# Substitutions in a nanobody against a clostridial Spo0A-domain protein

The starting design is a 118-residue nanobody that sits on a largely helical face of its target, a clostridial protein containing the C-terminal domain of sporulation initiation factor Spo0A. All structures and binding effects here are computed, with none measured in a laboratory.

Target: MNIVDRIYDALKTLGIRRTYKGYYYVADAVYLVMSDASMLLYISKDLYPKVARMHDTSINCVERNIRTIVSSCWQSEYVKNLELMAGIPLYRKPTSGEFIDILSSYLLVKRA

Starting binder: QVQLQESGGGLVQAGGSLRLSCAASGTDSRIWAYGWYRQAPGKERELVAGIARFGRPVYADSVKSRFTISRDNAKNTVYLQMNSLKPEDTAVYYCAALDEGDDEFSYWGQGTQVTVSS

Predicted structure:
């Protein structure tokens, strides 16, 4: 299974549906971070601008739609799966950056 | 407001080791990444190492394999283990923290001097 398919499977496990704008934004963000972890240190300067360019949209649109996905997951029955991916309990809603970090780190460990 | 306090700097002979520590205090539940930066006289400040909460560490090429960044989330502390030090590593080392939503590191320590003599 290629890496993109594994990203989509992880999003499915978190109850995230492909019918909305943020689905492909977060998938591409996770892919980029898996390729270059330094992008986690420059989310607003590097990561979100690159995702926005890939989708011909604004940085603000990317940020808002990813944040909406994180909030939806946090309020859902699937939040337990996010904790399993993180490997620790989550006592508060993760930031969008933390969410991308959790998924990208999880997928890299499973590959090894 | 997050406050960062570095310790562990000093004078060391080439080939030696130092361990820098940076303790974060305040309401810091939103700190998701730490970085160590350094600035030598007449040079621009550069990222030496960085680490997100769950991600793998990243390093500047000049320090790869010699330096190790780690974090202890229970103590809100980030460390930089510096081995095989070279005179070129002489700089002021700054701890930095990245809050979610910022496009740059927004919290900075005062800096700690590291001097490597030949």
């Amino acid at each position: 299974m290629n890496i993109v398919d594994r990203i989509y499977d992880a999003l499915k496990t978190l109850g995230i549906r492909r019918t909305y704008k943020g689905y492909y934004y977060v998938a591409d963000a996770v892919y980029l971070v898996m390729s270059d972890a330094s992008m986690l240190l420059y989310i607003s300067k590097d990561l979100y601008p690159k995702v926005a360019r890939m989708h011909d949209t604004s940085i603000n649109c990317v940020e808002r739609n990813i944040r909406t996905i994180v909030s939806s997951c946090w309020q859902s029955e699937y939040v337990k799966n996010l904790e399993l991916m993180a490997g620790i309990p989550l006592y508060r809603k993760p930031t969008s950056g933390e969410f991308i970090d959790i998924l990208s780190s999880y997928l890299l460990v499973k590959r090894a | 407001q997050v406050q960062l306090q570095e310790s562990g700097g000093g004078l060391v002979q080439a080939g030696g080791s130092l361990r820098l520590s940076c303790a974060a205090s305040g309401t810091d539940s939103r700190i998701w990444a730490y970085g160590w930066y350094r600035q030598a006289p007449g040079k621009e400040r550069e990222l030496v190492a960085g680490i997100a909460r769950f991600g793998r560490p990243v390093y500047a090429d000049s320090v790869k394999s010699r330096f190790t960044i780690s974090r202890d989330n229970a103590k809100n502390t980030v460390y930089l283990q510096m081995n095989s030090l070279k005179p070129e590593d002489t700089a002021v080392y700054y701890c930095a923290a990245l809050d979610e939503g910022d496009d740059e590191f927004s919290y900075w320590g005062q800096g700690t001097q590291v001097t490597v003599s030949s």

Numbering runs sequentially along each chain, without an antibody scheme. The binder's CDR2 loop hydrogen-bonds through its backbone to target D101 and S105, and sets F54 against target I88 and I102. In CDR1, W32 reaches target L40, I43 and E98, while CDR3 lies along target L41, S44 and K45. Each step modifies the parent, meaning the best design so far, and only an improvement replaces it.

## Step 1: R53Y, G55L, V58M and L98Y

The backbones of binder R53 and G55 hydrogen-bond to target D101. Binder V58 touches target A37 and S38, and binder L98 touches target L41. Can I order these substitutions without expecting to lose binding?

Result: No, predicted binding drops, and no reliable pose emerges. Replacing glycine may disturb the CDR2 backbone, but the four effects cannot be separated.

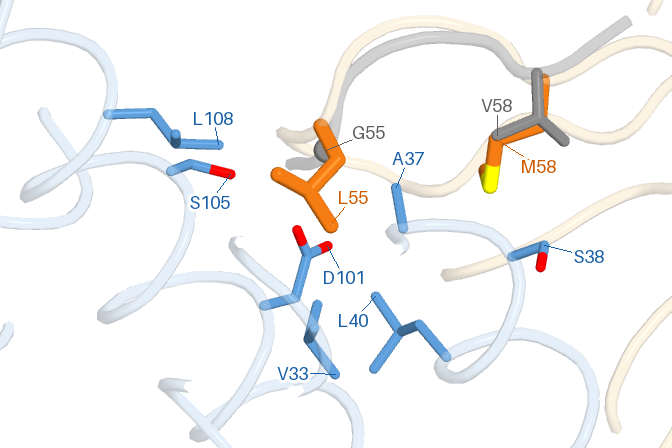
G55L and V58M near target A37, S38 and D101, with old side chains gray, new ones orange and target residues blue. Each close-up shows one of several predicted models, with close polar atoms joined by dashes; only those that persist from model to model count as bonds in the text.

## Step 2: P57L

Binder P57, in CDR2, has no consistent target contact. Does P57L enhance predicted binding?

Result: No, it reduces predicted binding and leaves the binder's placement uncertain. Contacts do not explain this, though proline's rigidity may help this version of the loop.

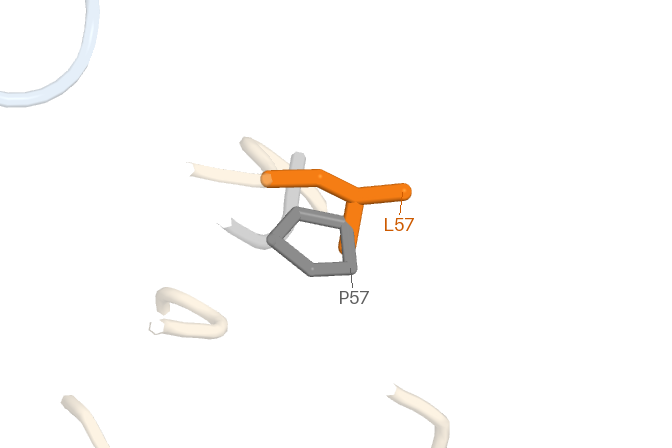
P57L, with no target residue close enough to draw.

## Step 3: S29F, W32L, V58A and L98K

Binder S29 has no steady partner, whereas W32 touches target L40, I43, G97, E98 and D101. Binder V58 meets target A37 and S38, and L98 meets target L41. Evaluate the combined effect on predicted affinity.

Result: There is no discernible predicted effect, so the parent stays. Binder F29 and L32 lack steady contacts, A58 keeps valine's partners, and K98 grazes target L40 and L41. Tryptophan's broad contact seems dispensable, unless other changes compensate.

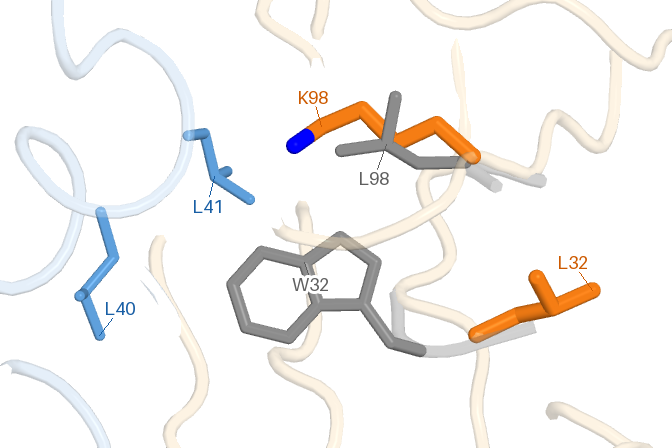
W32L and L98K near target L40 and L41, with the old binder laid onto the new pose.

## Step 4: W32I

Binder W32 spreads its ring between target L40 and I43 and the helix carrying target E98. Can I order W32I without expecting to lose binding?

Result: Yes, binding is expected to hold steady, and the parent is unchanged. Isoleucine touches only target E98. Binder R30 also leaves the similarly charged target R92, which may offset the lost packing.

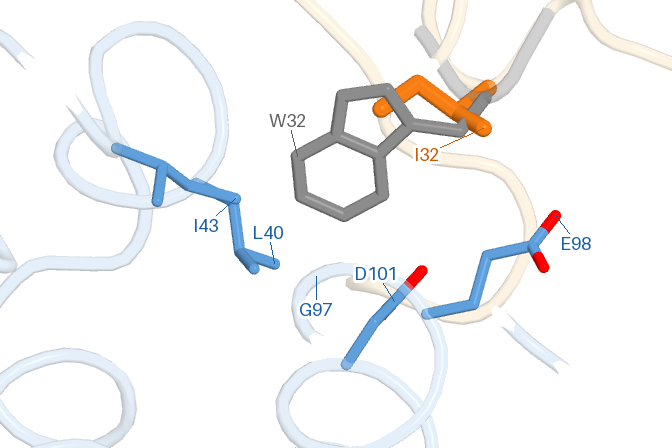
W32I beside target L40, I43, E98 and D101.

## Step 5: A52T, F54Y, R56L and G101D

In CDR2, A52 touches target L40, and F54 touches target I88, D101 and I102. Binder R56 meets target A37 and L108 and hydrogen-bonds to the target's M34 backbone. Binder G101, in CDR3, has no steady partner. Does this variant enhance predicted binding?

Result: Yes, it enhances predicted binding and becomes the parent. Binder T52 adds a hydrogen bond to target D101. Binder Y54 extends to target A86, L90 and E98, and its backbone bonds to target K110. Binder L56 nestles among target A37, L40, S104, S105 and L108, while binder D101 finds no consistent contact. Fuller CDR2 packing probably helps, although no single substitution can take the credit.

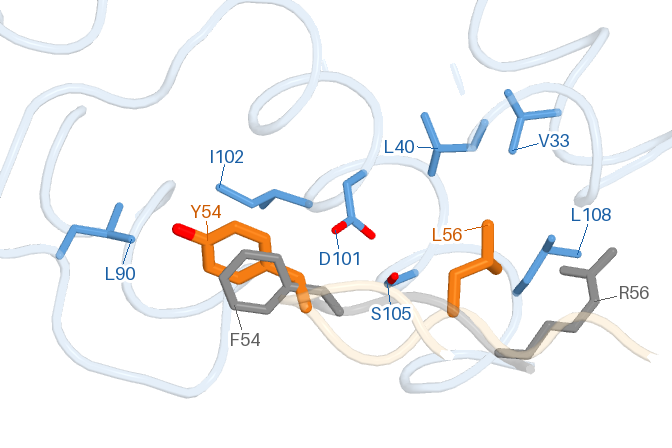
F54Y and R56L among target L40, L90, D101, I102 and L108.

## Step 6: S29G

In this parent, the backbone of CDR1 residue S29 hydrogen-bonds to target R92. Evaluate the effect of S29G on predicted affinity.

Result: Predicted affinity decreases. Glycine only brushes target R92, perhaps because a more flexible backbone holds the bonding geometry less well.

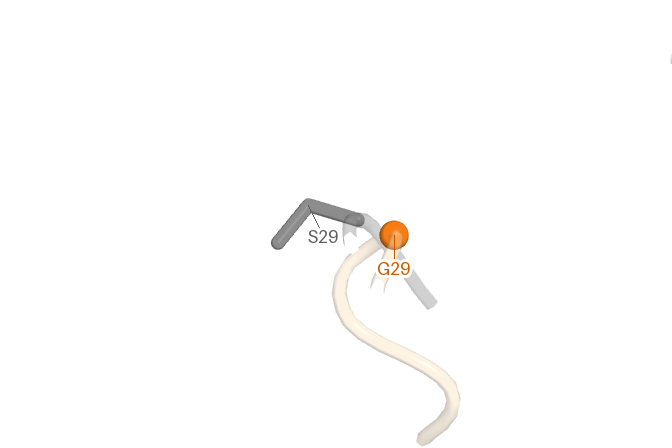
S29G, with no target residue drawn.

## Step 7: Y54D

Binder Y54 lies against target A86, I88, L90, E98, D101 and I102. Can I order Y54D without expecting to lose binding?

Result: No, predicted binding drops sharply, with no dependable pose. Aspartate probably leaves the hydrophobic patch uncovered while bringing negative charge toward target E98 and D101.

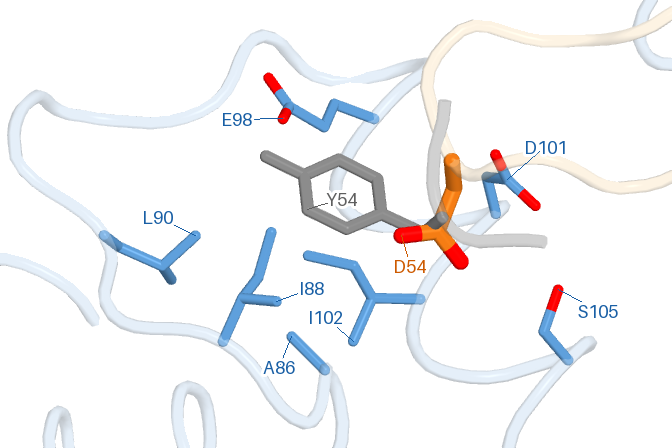
Y54D beside target I88, L90, E98 and D101.

## Step 8: E100Y

Binder E100, in CDR3, forms a salt bridge with target R92 but also lies near the acidic target E98. Does E100Y enhance predicted binding?

Result: No, it reduces modelled binding. Tyrosine rests against target E98 and hydrogen-bonds to it, but this apparently fails to repay the lost salt bridge.

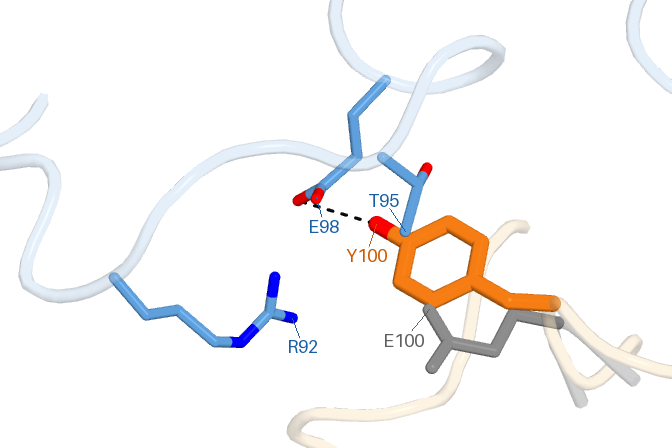
E100Y near target R92, T95 and E98.

## Step 9: L56S

Binder L56 touches target A37, L40, S104, S105 and L108. Evaluate the effect of L56S on predicted affinity.

Result: Computed affinity decreases. Serine hydrogen-bonds to target D101 and S105 but gives up the packing, suggesting that filling this partly hydrophobic site matters more than polar bonds.

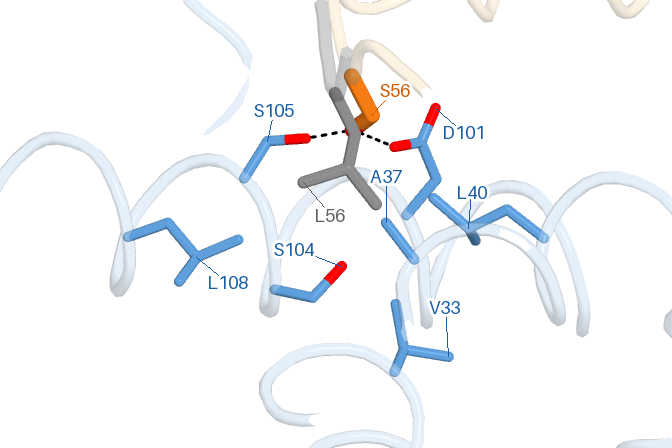
L56S among target A37, L40, D101, S105 and L108.

## Step 10: L56I

Besides that packing, binder L56 makes a backbone hydrogen bond to target S105. Can I order L56I without expecting to lose binding?

Result: No, predicted binding falls steeply, and the binder cannot be placed with confidence. Isoleucine matches leucine in size but branches nearer the backbone, so shape probably matters alongside hydrophobicity.

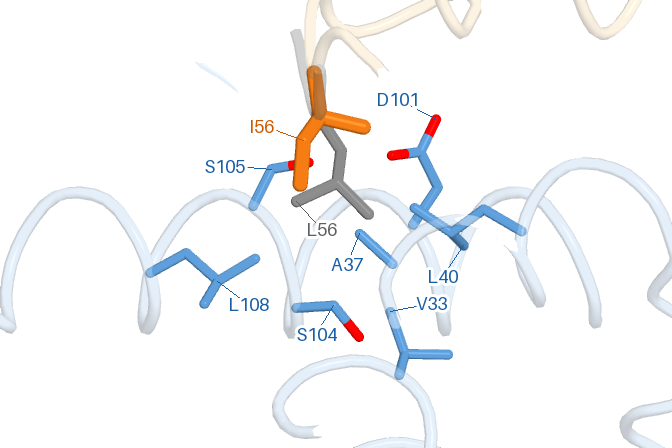
L56I among target A37, L40, S105 and L108.

## Step 11: W32I

With CDR2 remodelled, binder W32 keeps its original contacts and also hydrogen-bonds to the target's L40 backbone. Does W32I enhance predicted binding in this parent?

Result: Yes, it enhances predicted binding and is carried forward. Isoleucine merely grazes target D101, while binder F105 regains contact with target L41. Contacts do not readily explain the gain. The same substitution is neutral in step 4, so its value appears to depend on the surrounding sequence.

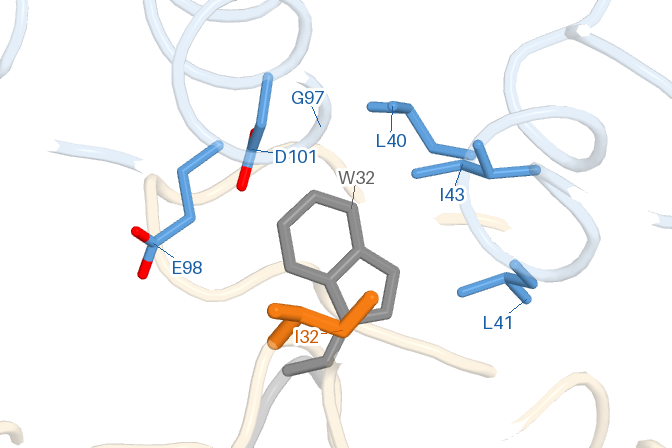
W32I near target L40, L41, E98 and D101.

## Step 12: F105W

Binder F105, in CDR3, rests on target L41. Evaluate the effect of F105W on predicted affinity.

Result: Predicted affinity increases, giving a new parent. Tryptophan stays on target L41, and binder D103 gains contact with target Y42 and a hydrogen bond to the target's I43 backbone. The larger ring may help seat CDR3.

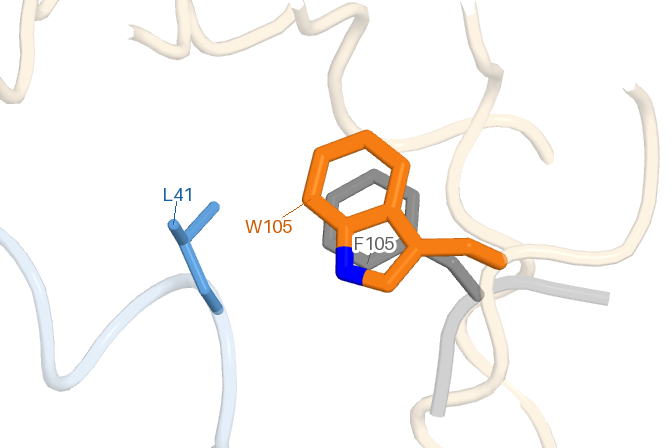
F105W beside target L41.

## Step 13: Y54R, E100D and D103N

Binder Y54 covers the patch around target I88, and E100 now hydrogen-bonds to target T95. Binder D103 bonds to the backbone of target I43, S44 and K45. Can I order these substitutions without expecting to lose binding?

Result: No, predicted binding is far weaker, and no trustworthy pose remains. Arginine may suit the hydrophobic patch poorly, and asparagine may grip backbone amides less well than charged aspartate. Neither explanation is isolated here.

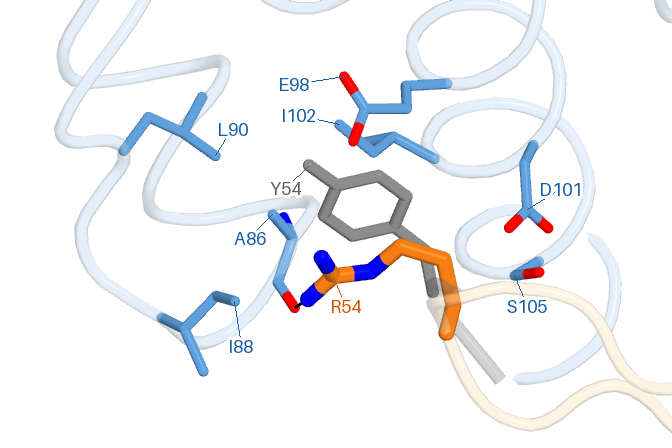
Y54R near target I88, L90, E98 and I102.

## Step 14: Y54W

The ring of binder Y54 touches target A86, I88, L90 and I102, along with the acidic E98 and D101. Does Y54W enhance predicted binding?

Result: No, it reduces computed binding. Tryptophan hydrogen-bonds to the target's A86 backbone but loses target I88, and binder T52 stops packing against target D101. The bigger ring may fit less snugly.

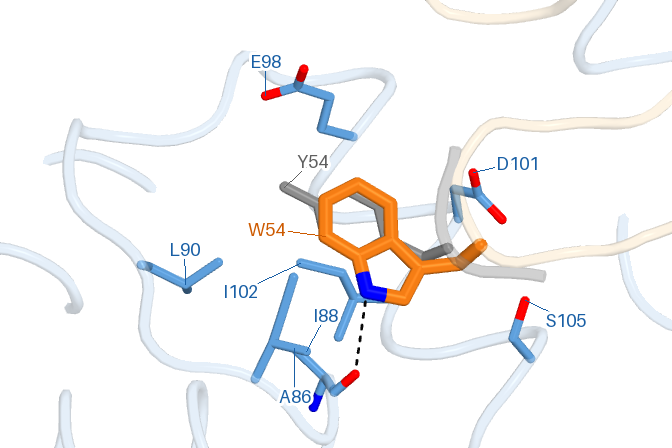
Y54W among target A86, I88, L90 and D101.

## Step 15: P57L, L98K and D102E

Binder P57 brushes target A37. In CDR3, L98 rests on target L41 and D102 just reaches target K45. Evaluate the combined effect on predicted affinity.

Result: Predicted affinity increases, and all three substitutions are kept. Binder K98 hydrogen-bonds to the target's L41 backbone, L57 still only brushes target A37, and E102 has no steady partner. Binder framework residue Y37 regains a hydrogen bond to target Y42. These bonds may explain the gain, but individual contributions are unresolved. P57L alone is unfavorable in step 2, so it is either tolerated or outweighed here.

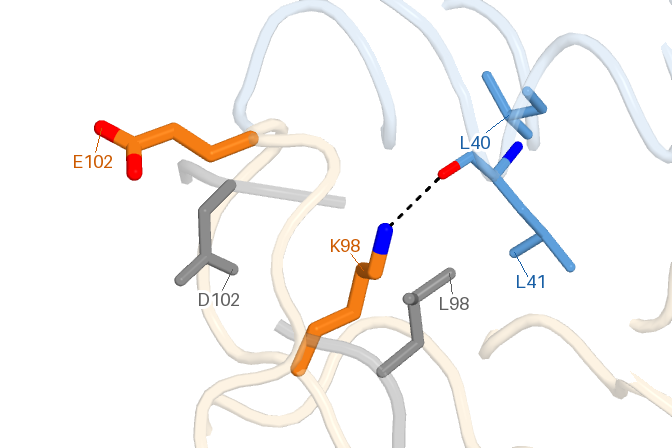
L98K and D102E, shown with target L40 and L41.

## Step 16: S29R, G50A, V58P and D103R

Binder S29 and G50 lightly touch target R92 and L41, respectively. Binder V58 meets target A37, S38 and L41, while D103 holds the target backbone from I43 to K45. Can I order this set without expecting to lose binding?

Result: No, predicted binding drops greatly and the pose shifts. Binder R103 forms a salt bridge with target D46 in place of the backbone bonds. The binder's R29 backbone bonds to target R92, A50 has no steady contact, and P58 keeps only target A37. Binder D101 also loses contacts it has by now acquired with target I43, T95 and S96. Loosened CDR3 anchoring is a plausible cause, though any of the four could contribute.

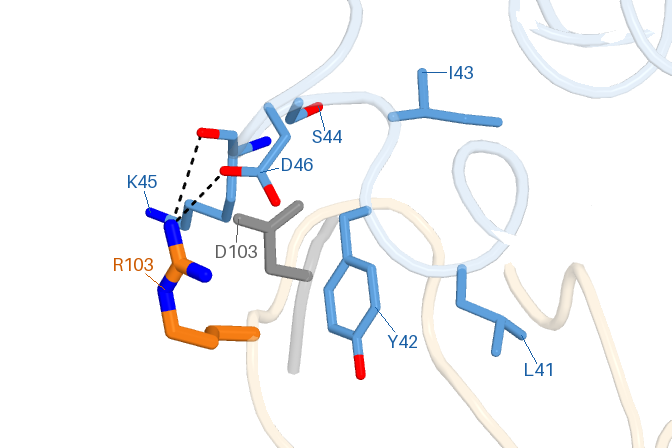
D103R beside target I43, S44, K45 and D46.

## Step 17: A33S

Binder A33, in CDR1, skims target L41. Does A33S enhance predicted binding?

Result: No, it reduces predicted binding. Serine has no steady partner, binder I32 loses contact with target E98, and binder L56 rearranges its contacts. A hydroxyl may be unwelcome beside leucine, but the contacts give no clear cause.

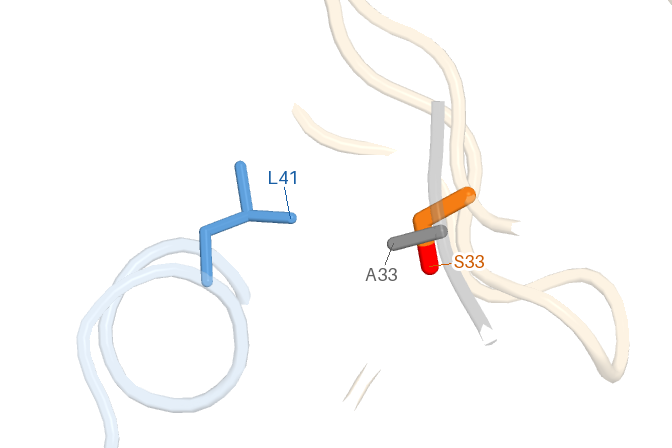
A33S near target L41.

## Step 18: D28V

Binder D28, in CDR1, has no consistent target contact. Evaluate the effect of D28V on predicted affinity.

Result: Computed affinity increases, and the variant becomes the parent. Valine has no steady partner either, so contacts leave the gain unexplained.

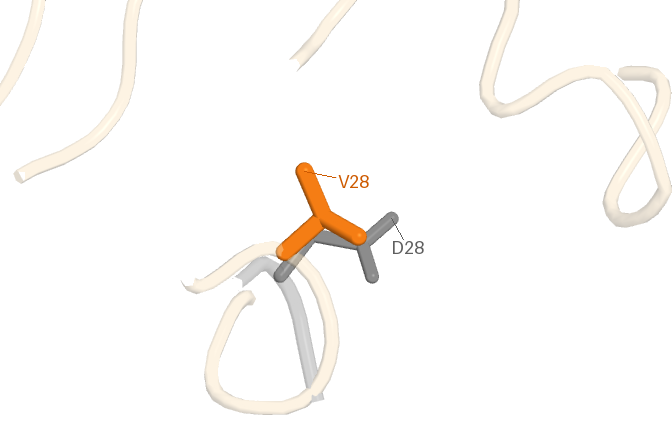
D28V, with no target residue close enough to draw.

## Step 19: Y54G, L57F and D103S

Binder Y54 covers the patch around target I88, L57 grazes target A37, and D103 bonds to the target backbone from I43 to K45. Can I order these substitutions without expecting to lose binding?

Result: No, modelled binding falls heavily, leaving no reliable pose. Removing the ring and the carboxylate probably weakens two anchors at once, though the substitutions are not tested separately.

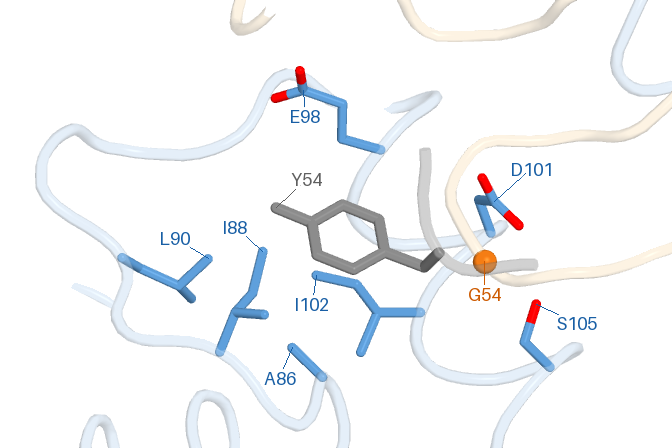
Y54G near target A86, I88, L90 and I102.

## What this target wants from a binder

The best design comes from step 18 and is predicted to bind far better than the start, with a confidently modelled interface. It carries D28V, W32I, A52T, F54Y, R56L, P57L, L98K, G101D, D102E and F105W.

Final binder: QVQLQESGGGLVQAGGSLRLSCAASGTVSRIIAYGWYRQAPGKERELVAGITRYGLLVYADSVKSRFTISRDNAKNTVYLQMNSLKPEDTAVYYCAAKDEDEDEWSYWGQGTQVTVSS

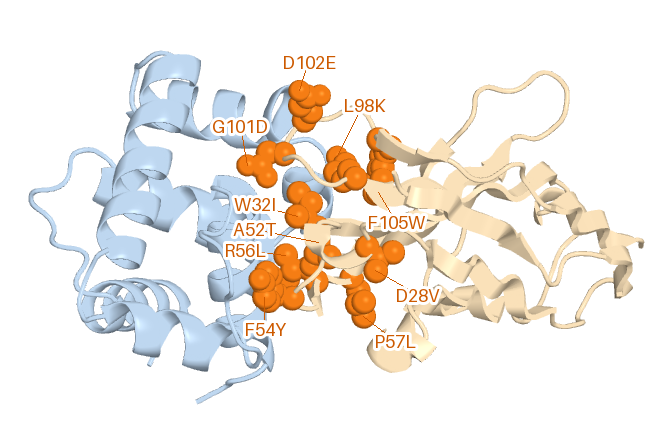
The final complex, with the target pale blue, the binder pale orange and side chains that differ from the start as orange spheres.

The predictions favor a CDR2 whose backbone bonds to target D101 and S105, supported by the hydroxyl of binder T52. Binder position 54 does best with tyrosine over target A86, I88, L90 and I102, and position 56 with leucine between target A37 and S105. Binder V58 extends this packing to target L41.

In CDR3, the predictions favor W105 against target L41, with polar anchors nearby. Binder D103 bonds to the target backbone from I43 to K45, binder D101 to target T95 and the backbone of S96 and G97, and binder K98 to the target's L41 backbone. Support for these three comes only from contacts and combined substitutions. In CDR1, I32 and V28 are favored despite making little or no contact.

The predictions argue against aspartate or tryptophan at binder position 54, serine or isoleucine at 56, and the substitutions S29G, A33S and E100Y. Every variant that replaces binder D103 also fares far worse, although each carries other changes. A new hydrogen bond does not rescue predicted binding in steps 8, 9 or 14, where it comes at the cost of a salt bridge or well-fitted packing.